Biochemist: What surface does this minibinder cover on its target, a BRCT domain-containing protein from Pseudodesulfovibrio?

The target sequence is: MPESRARAIMVETGLAEEEYSDLSEWELWEAICKLPGSFRQQFYAPEICFTGFGRGKEKAMLQEIARMNGYIVRSDVTNGLTFLCCGPEPGPAKIEKAEFRGVEMISLESFLGAVGIPMP

The starting binder is: QEERSIRELEEQMRRLAELFREIVKEDEGLSPEHIRYMAEIFLHAVERIIRRIERLRERARRRRRR

The two are predicted to dock like this:
């Protein structure tokens, strides 16, 4: 299985191959986020929550990048959450919920890598 | 079709720029190193949007030649 998850989703859309064949992973996820919501749910769009990035515009910018890349952004650790992305000062309650629910905790570097942005 | 997608990408870029501008203006005293860190993330995100727009414009030109 050399193909990515994003490419597999694009094949299922029925779009002409030329519409996505030369897109990067980030661009494929961006295209996926524009699909109808019910269609996206069939492919288990990843749900992400950010903790430890403060209350300011930094978190908002990371959330917008996630939305642009096909993630569903959550404000807390919900039952369907795929990832908890932990910054420098993660909230203890969110960590506890993630551990209780078995939610994968990832670093900012891991998230940025998944969306094709190199870590500064 | 490409035109609508390009407008949506331009809106995404504008929204990212607004968020980054607020980060730079933030009164809470972010260090210059922290601002540089966020700037690099922002610039890479915008760069990817710009490349996407360029591809859509190229596709539109190819379609018109046919």
């Amino acid at each position: 299985m050399p193909e990515s998850r994003a490419r597999a989703i694009m094949v299922e859309t029925g779009l002409a191959e030329e519409e996505y064949s030369d897109l990067s992973e980030w661009e494929l996820w961006e295209a996926i986020c524009k699909l109808p919501g019910s269609f996206r749910q069939q492919f288990y769009a990843p749900e992400i929550c950010f903790t430890g990035f403060g209350r300011g515009k930094e978190k908002a910018m990371l959330q917008e990048i996630a939305r642009m890349n096909g993630y569903i952004v959550r404000s807390d650790v919900t039952n369907g959450l795929t990832f908890l992305c932990c910054g420098p000062e993660p909230g203890p309650a969110k960590i506890e919920k993630a551990e209780f629910r078995g939610v994968e905790m990832i670093s900012l570097e891991s998230f940025l890598g998944a969306v094709g942005i190199p870590m500064p | 079709q490409e035109e609508r997608s390009i407008r949506e990408l331009e809106e995404q870029m504008r929204r990212l720029a607004e968020l980054f501008r607020e980060i730079v203006k933030e009164d809470e005293g972010l260090s210059p190193e922290h601002i540089r860190y966020m700037a690099e993330i922002f610039l890479h995100a915008v760069e990817r949007i710009i490349r996407r727009i360029e591809r859509l414009r190229e596709r539109a030109r190819r379609r018109r030649r046919r």

Structural biologist: Its two helices cover a target helix with nonpolar M61, I65 and M68 beside charged K57, E58 and E64. The second also reaches target L108, L112 and the loop from G116 to P120. Every structure and outcome here is a computational prediction, not a measurement.

Biochemist: What does the binder substitution D27N do?

Structural biologist: D27, in the first helix, has no steady target contact. Predicted affinity increases, and this becomes the working design. N27 grazes target E58, and in a shifted pose binder L19 gains target E64 and binder E26 gains target K57. Removing a negative charge near E58 may ease repulsion.

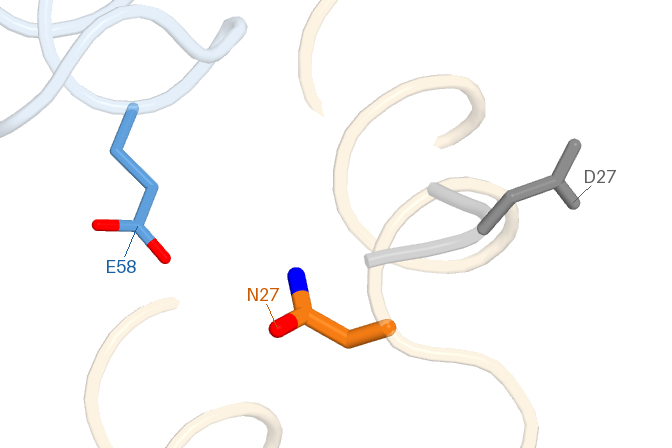
D27N near target E58, with the old side chain gray, the new one orange and target residues blue. Here and below, any dashes link polar atoms that lie close in one sampled model; the text counts only contacts that most of the models share.

Biochemist: And E22D, in the same helix?

Structural biologist: E22 lies against target K57 and forms a salt bridge with it. The substitution is predicted to be deleterious. The shorter aspartate keeps both interactions, so the contacts leave this unexplained.

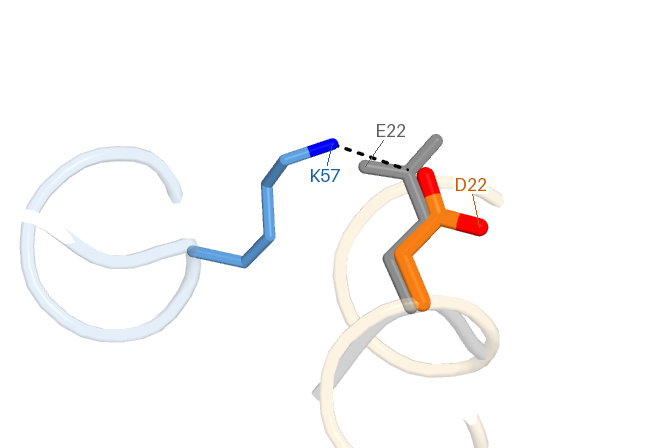
E22D with target K57.

Biochemist: What about R48V, in the second helix?

Structural biologist: R48 hydrogen-bonds to the backbone of target V115 and rests on G116. Predicted affinity decreases. Valine only brushes target G116 and I117, and its side chain cannot hydrogen-bond, which probably explains the loss.

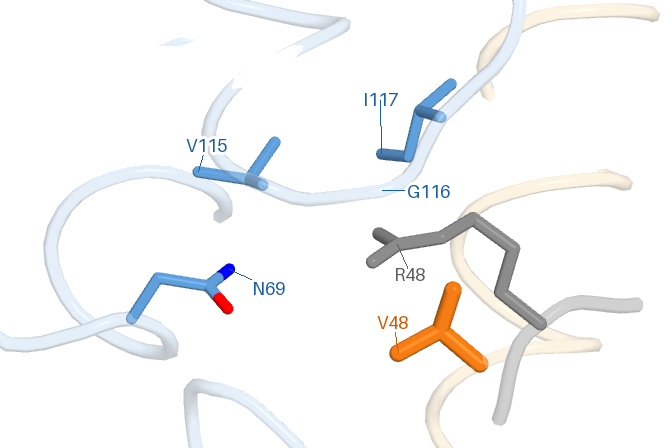
R48V with target V115, G116 and I117.

Biochemist: How does L16Q+E40L fare?

Structural biologist: L16 touches target E64 and M68, while E40, in the second helix, touches target P120. The pair is predicted to be strongly deleterious, and no reliable binding arrangement emerges. A polar amide may suit M68 poorly, but neither substitution is isolated.

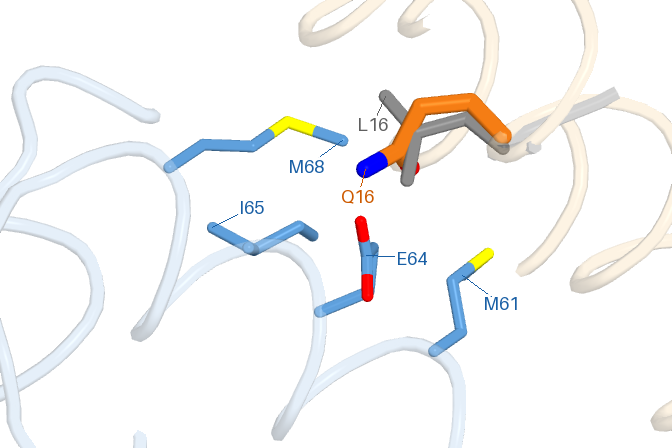
L16Q with target M61, E64, I65 and M68.

Biochemist: What happens with L19Y?

Structural biologist: L19, in the first helix, sits on target A60, M61 and E64. Predicted affinity decreases. Tyrosine keeps A60 and M61 but trades E64 for K57, and the pose moves, taking binder E26 off K57. Leucine's size may fit this spot better.

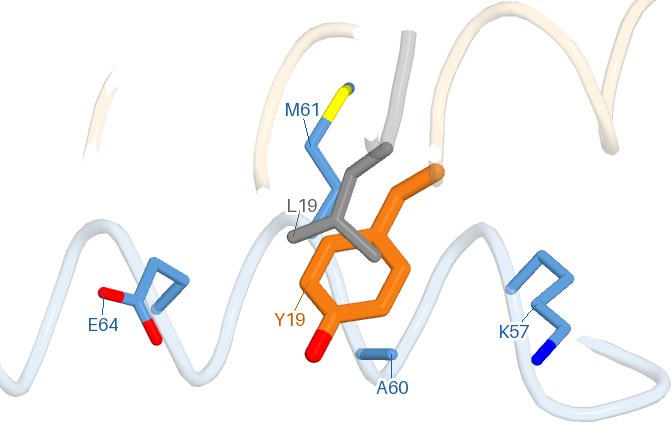
L19Y with target K57, A60, M61 and E64.

Biochemist: And F42M+R52P, both in the second helix?

Structural biologist: F42 contacts target M61, and R52 has no consistent target partner. Predicted affinity decreases sharply, with the binder's placement uncertain. Proline tends to break helices and methionine removes an aromatic ring, so either could contribute.

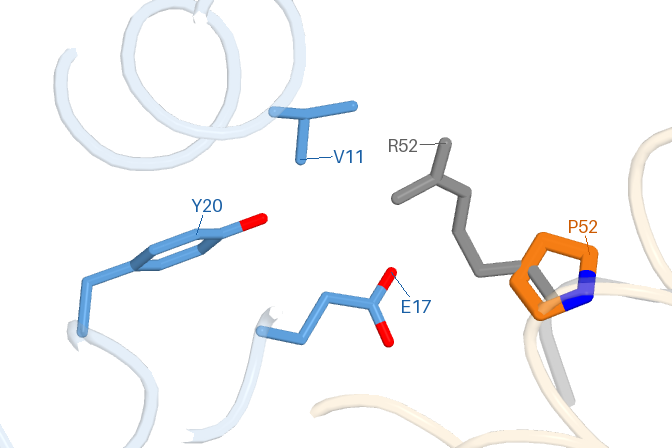
R52P with target V11, E17 and Y20.

Biochemist: What about R52L alone?

Structural biologist: It replaces the same unpartnered arginine and is predicted to be strongly deleterious. Leucine finds no steady partner either. The binder shifts, its I23 leaving target E58 and its E26 leaving K57, while its M38 and I41 gain target M61 and I117, respectively. Local contacts don't explain the penalty.

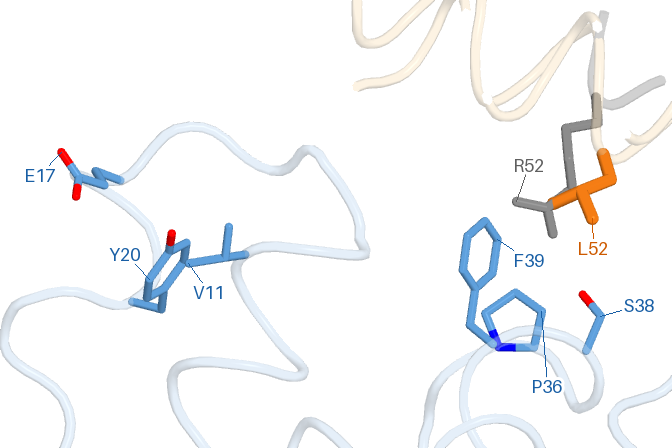
R52L with nearby target residues, including V11, E17 and Y20.

Biochemist: How about N27D+R59L?

Structural biologist: N27 grazes target E58, whereas R59, late in the second helix, has no regular target contact. Predicted affinity decreases. The pose shifts, and neither new residue holds onto the target. Restoring aspartate undoes the earlier gain and may be responsible, though R59L's share is unknown.

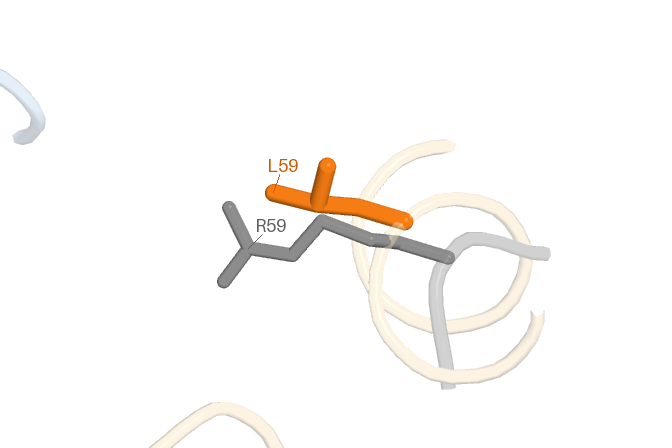
R59L, with no target residue close enough to draw.

Biochemist: What does L19R+F20L do?

Structural biologist: L19 covers target A60, M61 and E64, and its neighbor F20 just reaches M61. Together the substitutions are predicted to be highly deleterious. R19 keeps A60 and M61 but loses E64 despite their opposite charges, and L20 still skims M61. Binder E26 gains a salt bridge to target K57, which evidently does not compensate. A charge beside the nonpolar patch may be costly, but F20L could also matter.

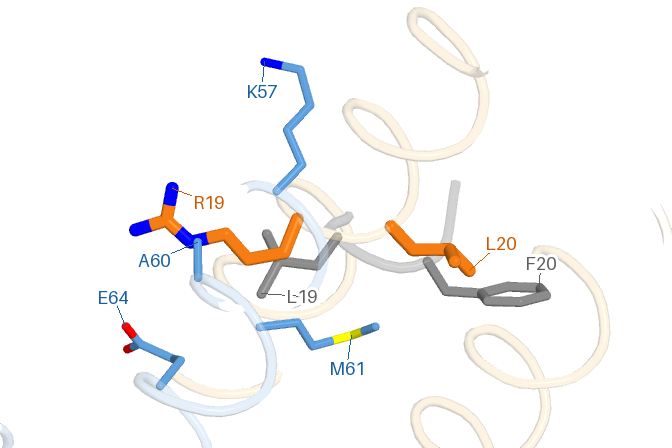
L19R+F20L with target K57, A60, M61 and E64.

Biochemist: And L19F+I41V?

Structural biologist: L19 has those same partners, and I41, in the second helix, lies against target L112 and P120. There is a large decrease in predicted affinity, and the model offers no trustworthy pose. Phenylalanine might crowd one patch while valine underfills the other.

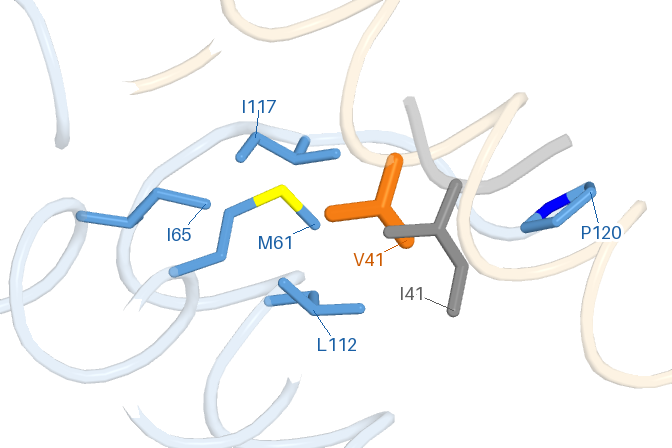
I41V with target M61, I65, L112, I117 and P120.

Biochemist: What comes of L16A+A45R?

Structural biologist: L16 meets target E64 and M68, and A45, in the second helix, faces target I65. This mutant is predicted to be severely deleterious. Its docking is too uncertain to read contacts from. Plausibly alanine leaves a gap, or arginine forces bulk and charge against I65, or both.

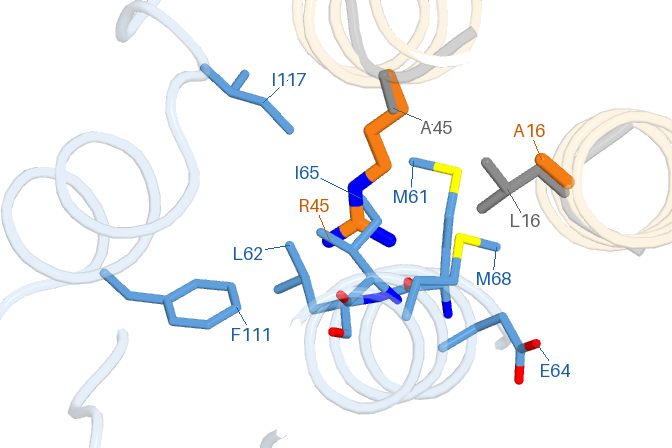
L16A+A45R with target residues including M61, E64, I65 and M68.

Biochemist: What about F42V?

Structural biologist: F42's ring rests on target M61. Predicted affinity decreases steeply. Valine still touches M61, but the binder moves: its L16 and L19 lose target E64, and its E26 loses K57. The large ring may brace the helices in position, and valine is also a poorer helix former.

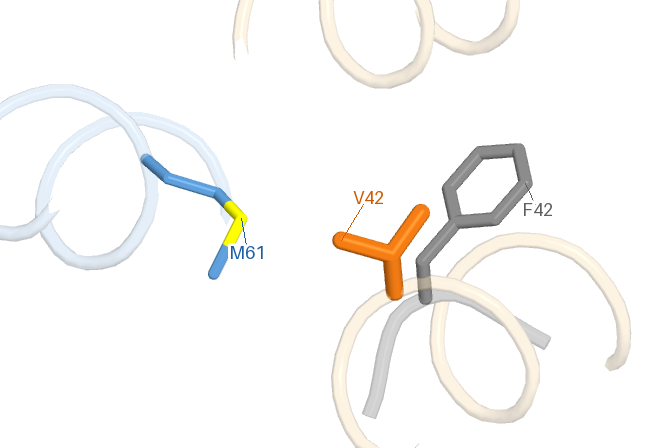
F42V with target M61.

Biochemist: How does R48Q compare?

Structural biologist: It replaces the arginine that bonds to target V115's backbone and touches G116. The substitution is predicted to be beneficial and joins D27N in the working design. Q48 hydrogen-bonds to the backbone of V115 and G116. As the pose adjusts, binder R52 bonds to target M68's backbone, while binder L19 loses E64. Unlike valine, glutamine can satisfy this exposed backbone, perhaps with better geometry than arginine.

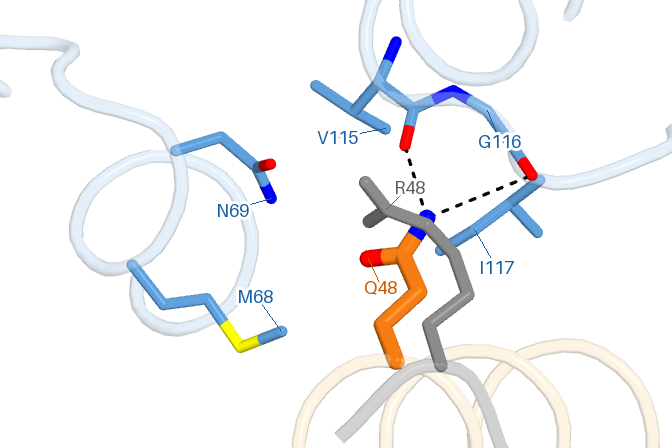
R48Q with target M68, N69, V115, G116 and I117.

Biochemist: And E22K+A45S?

Structural biologist: E22 leans on target K57, and A45 on target I65. The combination is predicted to be strongly deleterious. K22 hardly reaches K57, S45 stays on I65, and hydrogen bonds vanish from binder E26 to K57's backbone and from binder H34 to target E58. Repulsion between lysines or a hydroxyl against a nonpolar surface could be responsible.

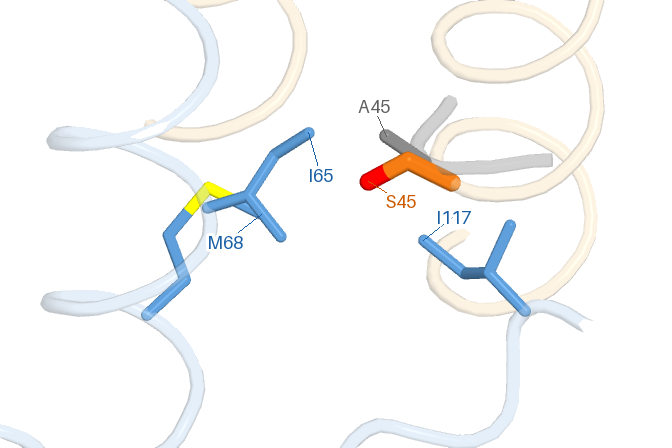
A45S with target I65, M68 and I117.

Biochemist: What does N27Y do?

Structural biologist: N27 makes glancing contact with target E58. Predicted affinity decreases. Tyrosine finds no lasting partner, and neighboring binder E26 loses its hold on target K57. Being uncharged is apparently not enough here; a small amide seems to fit better.

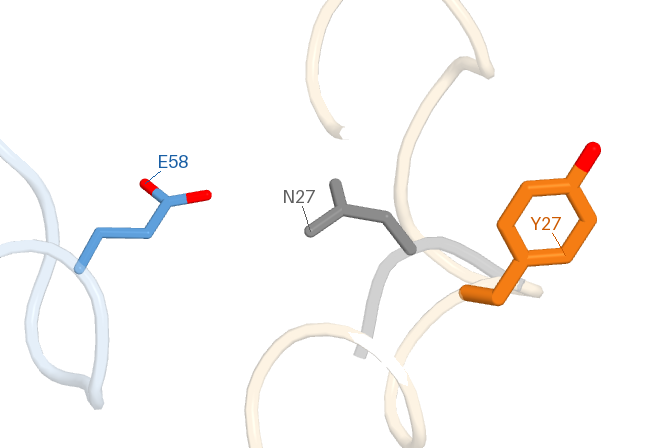
N27Y near target E58.

Biochemist: And L30A+E40Y?

Structural biologist: L30, in the loop between the helices, has no steady target contact in the working design, and E40 touches target P120. The pair is predicted to be beneficial and is carried forward. A30 remains unengaged, while Y40 stacks against target P118 and P120 and hydrogen-bonds to P118's backbone. Binder N27 now bonds to target E58, binder Y37 to target E109, and binder R52 meets target W26, although binder Y37 and I41 lose target M119 and P120, respectively. Aromatic rings pair well with prolines, but neither substitution is isolated.

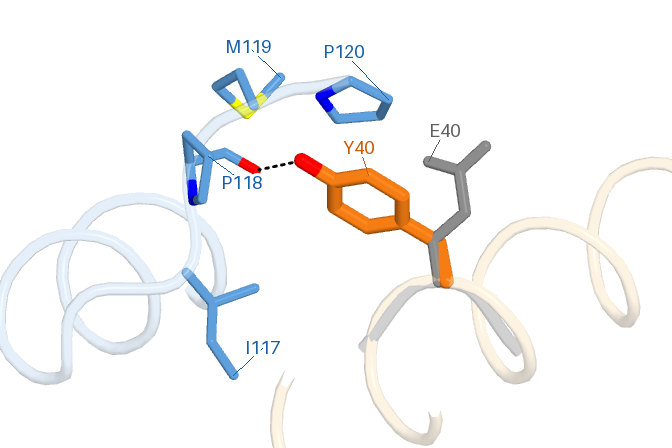
E40Y with target I117, P118, M119 and P120.

Biochemist: Which design is best overall?

Structural biologist: D27N+L30A+E40Y+R48Q, which has a confidently modelled interface and far higher predicted affinity than the start.

Its sequence is: QEERSIRELEEQMRRLAELFREIVKENEGASPEHIRYMAYIFLHAVEQIIRRIERLRERARRRRRR

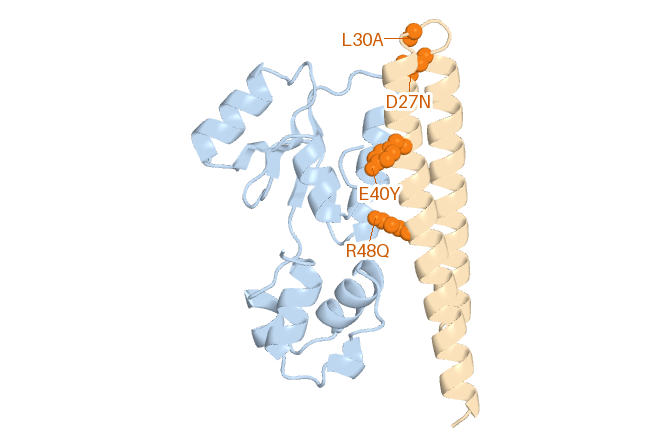
The final complex, with the target pale blue, the binder pale orange and side chains differing from the start as orange spheres.

Biochemist: So what does this target want from a binder?

Structural biologist: The predictions favor a nonpolar center: binder L19, I23, M38, I41 and F42 around target M61, small A45 against I65, and I49 on M68, with binder L16 beside target E64.

At the edges, they favor glutamate at binder 22 for target K57 and asparagine at 27 for E58. Along the target's terminal loop, they favor glutamine at 48 for backbone hydrogen bonds and tyrosine at 40 for the prolines, the latter seen only alongside L30A. Binder R52 is worth keeping, and ends up touching target W26 and bonding to M68's backbone and N69.

They disfavor aspartate at 22, aspartate or tyrosine at 27, tyrosine at 19, valine at 42 or 48, and leucine at 52. On weaker evidence from paired substitutions, they also argue against replacing L16, or putting charged or polar side chains at 19 and 45.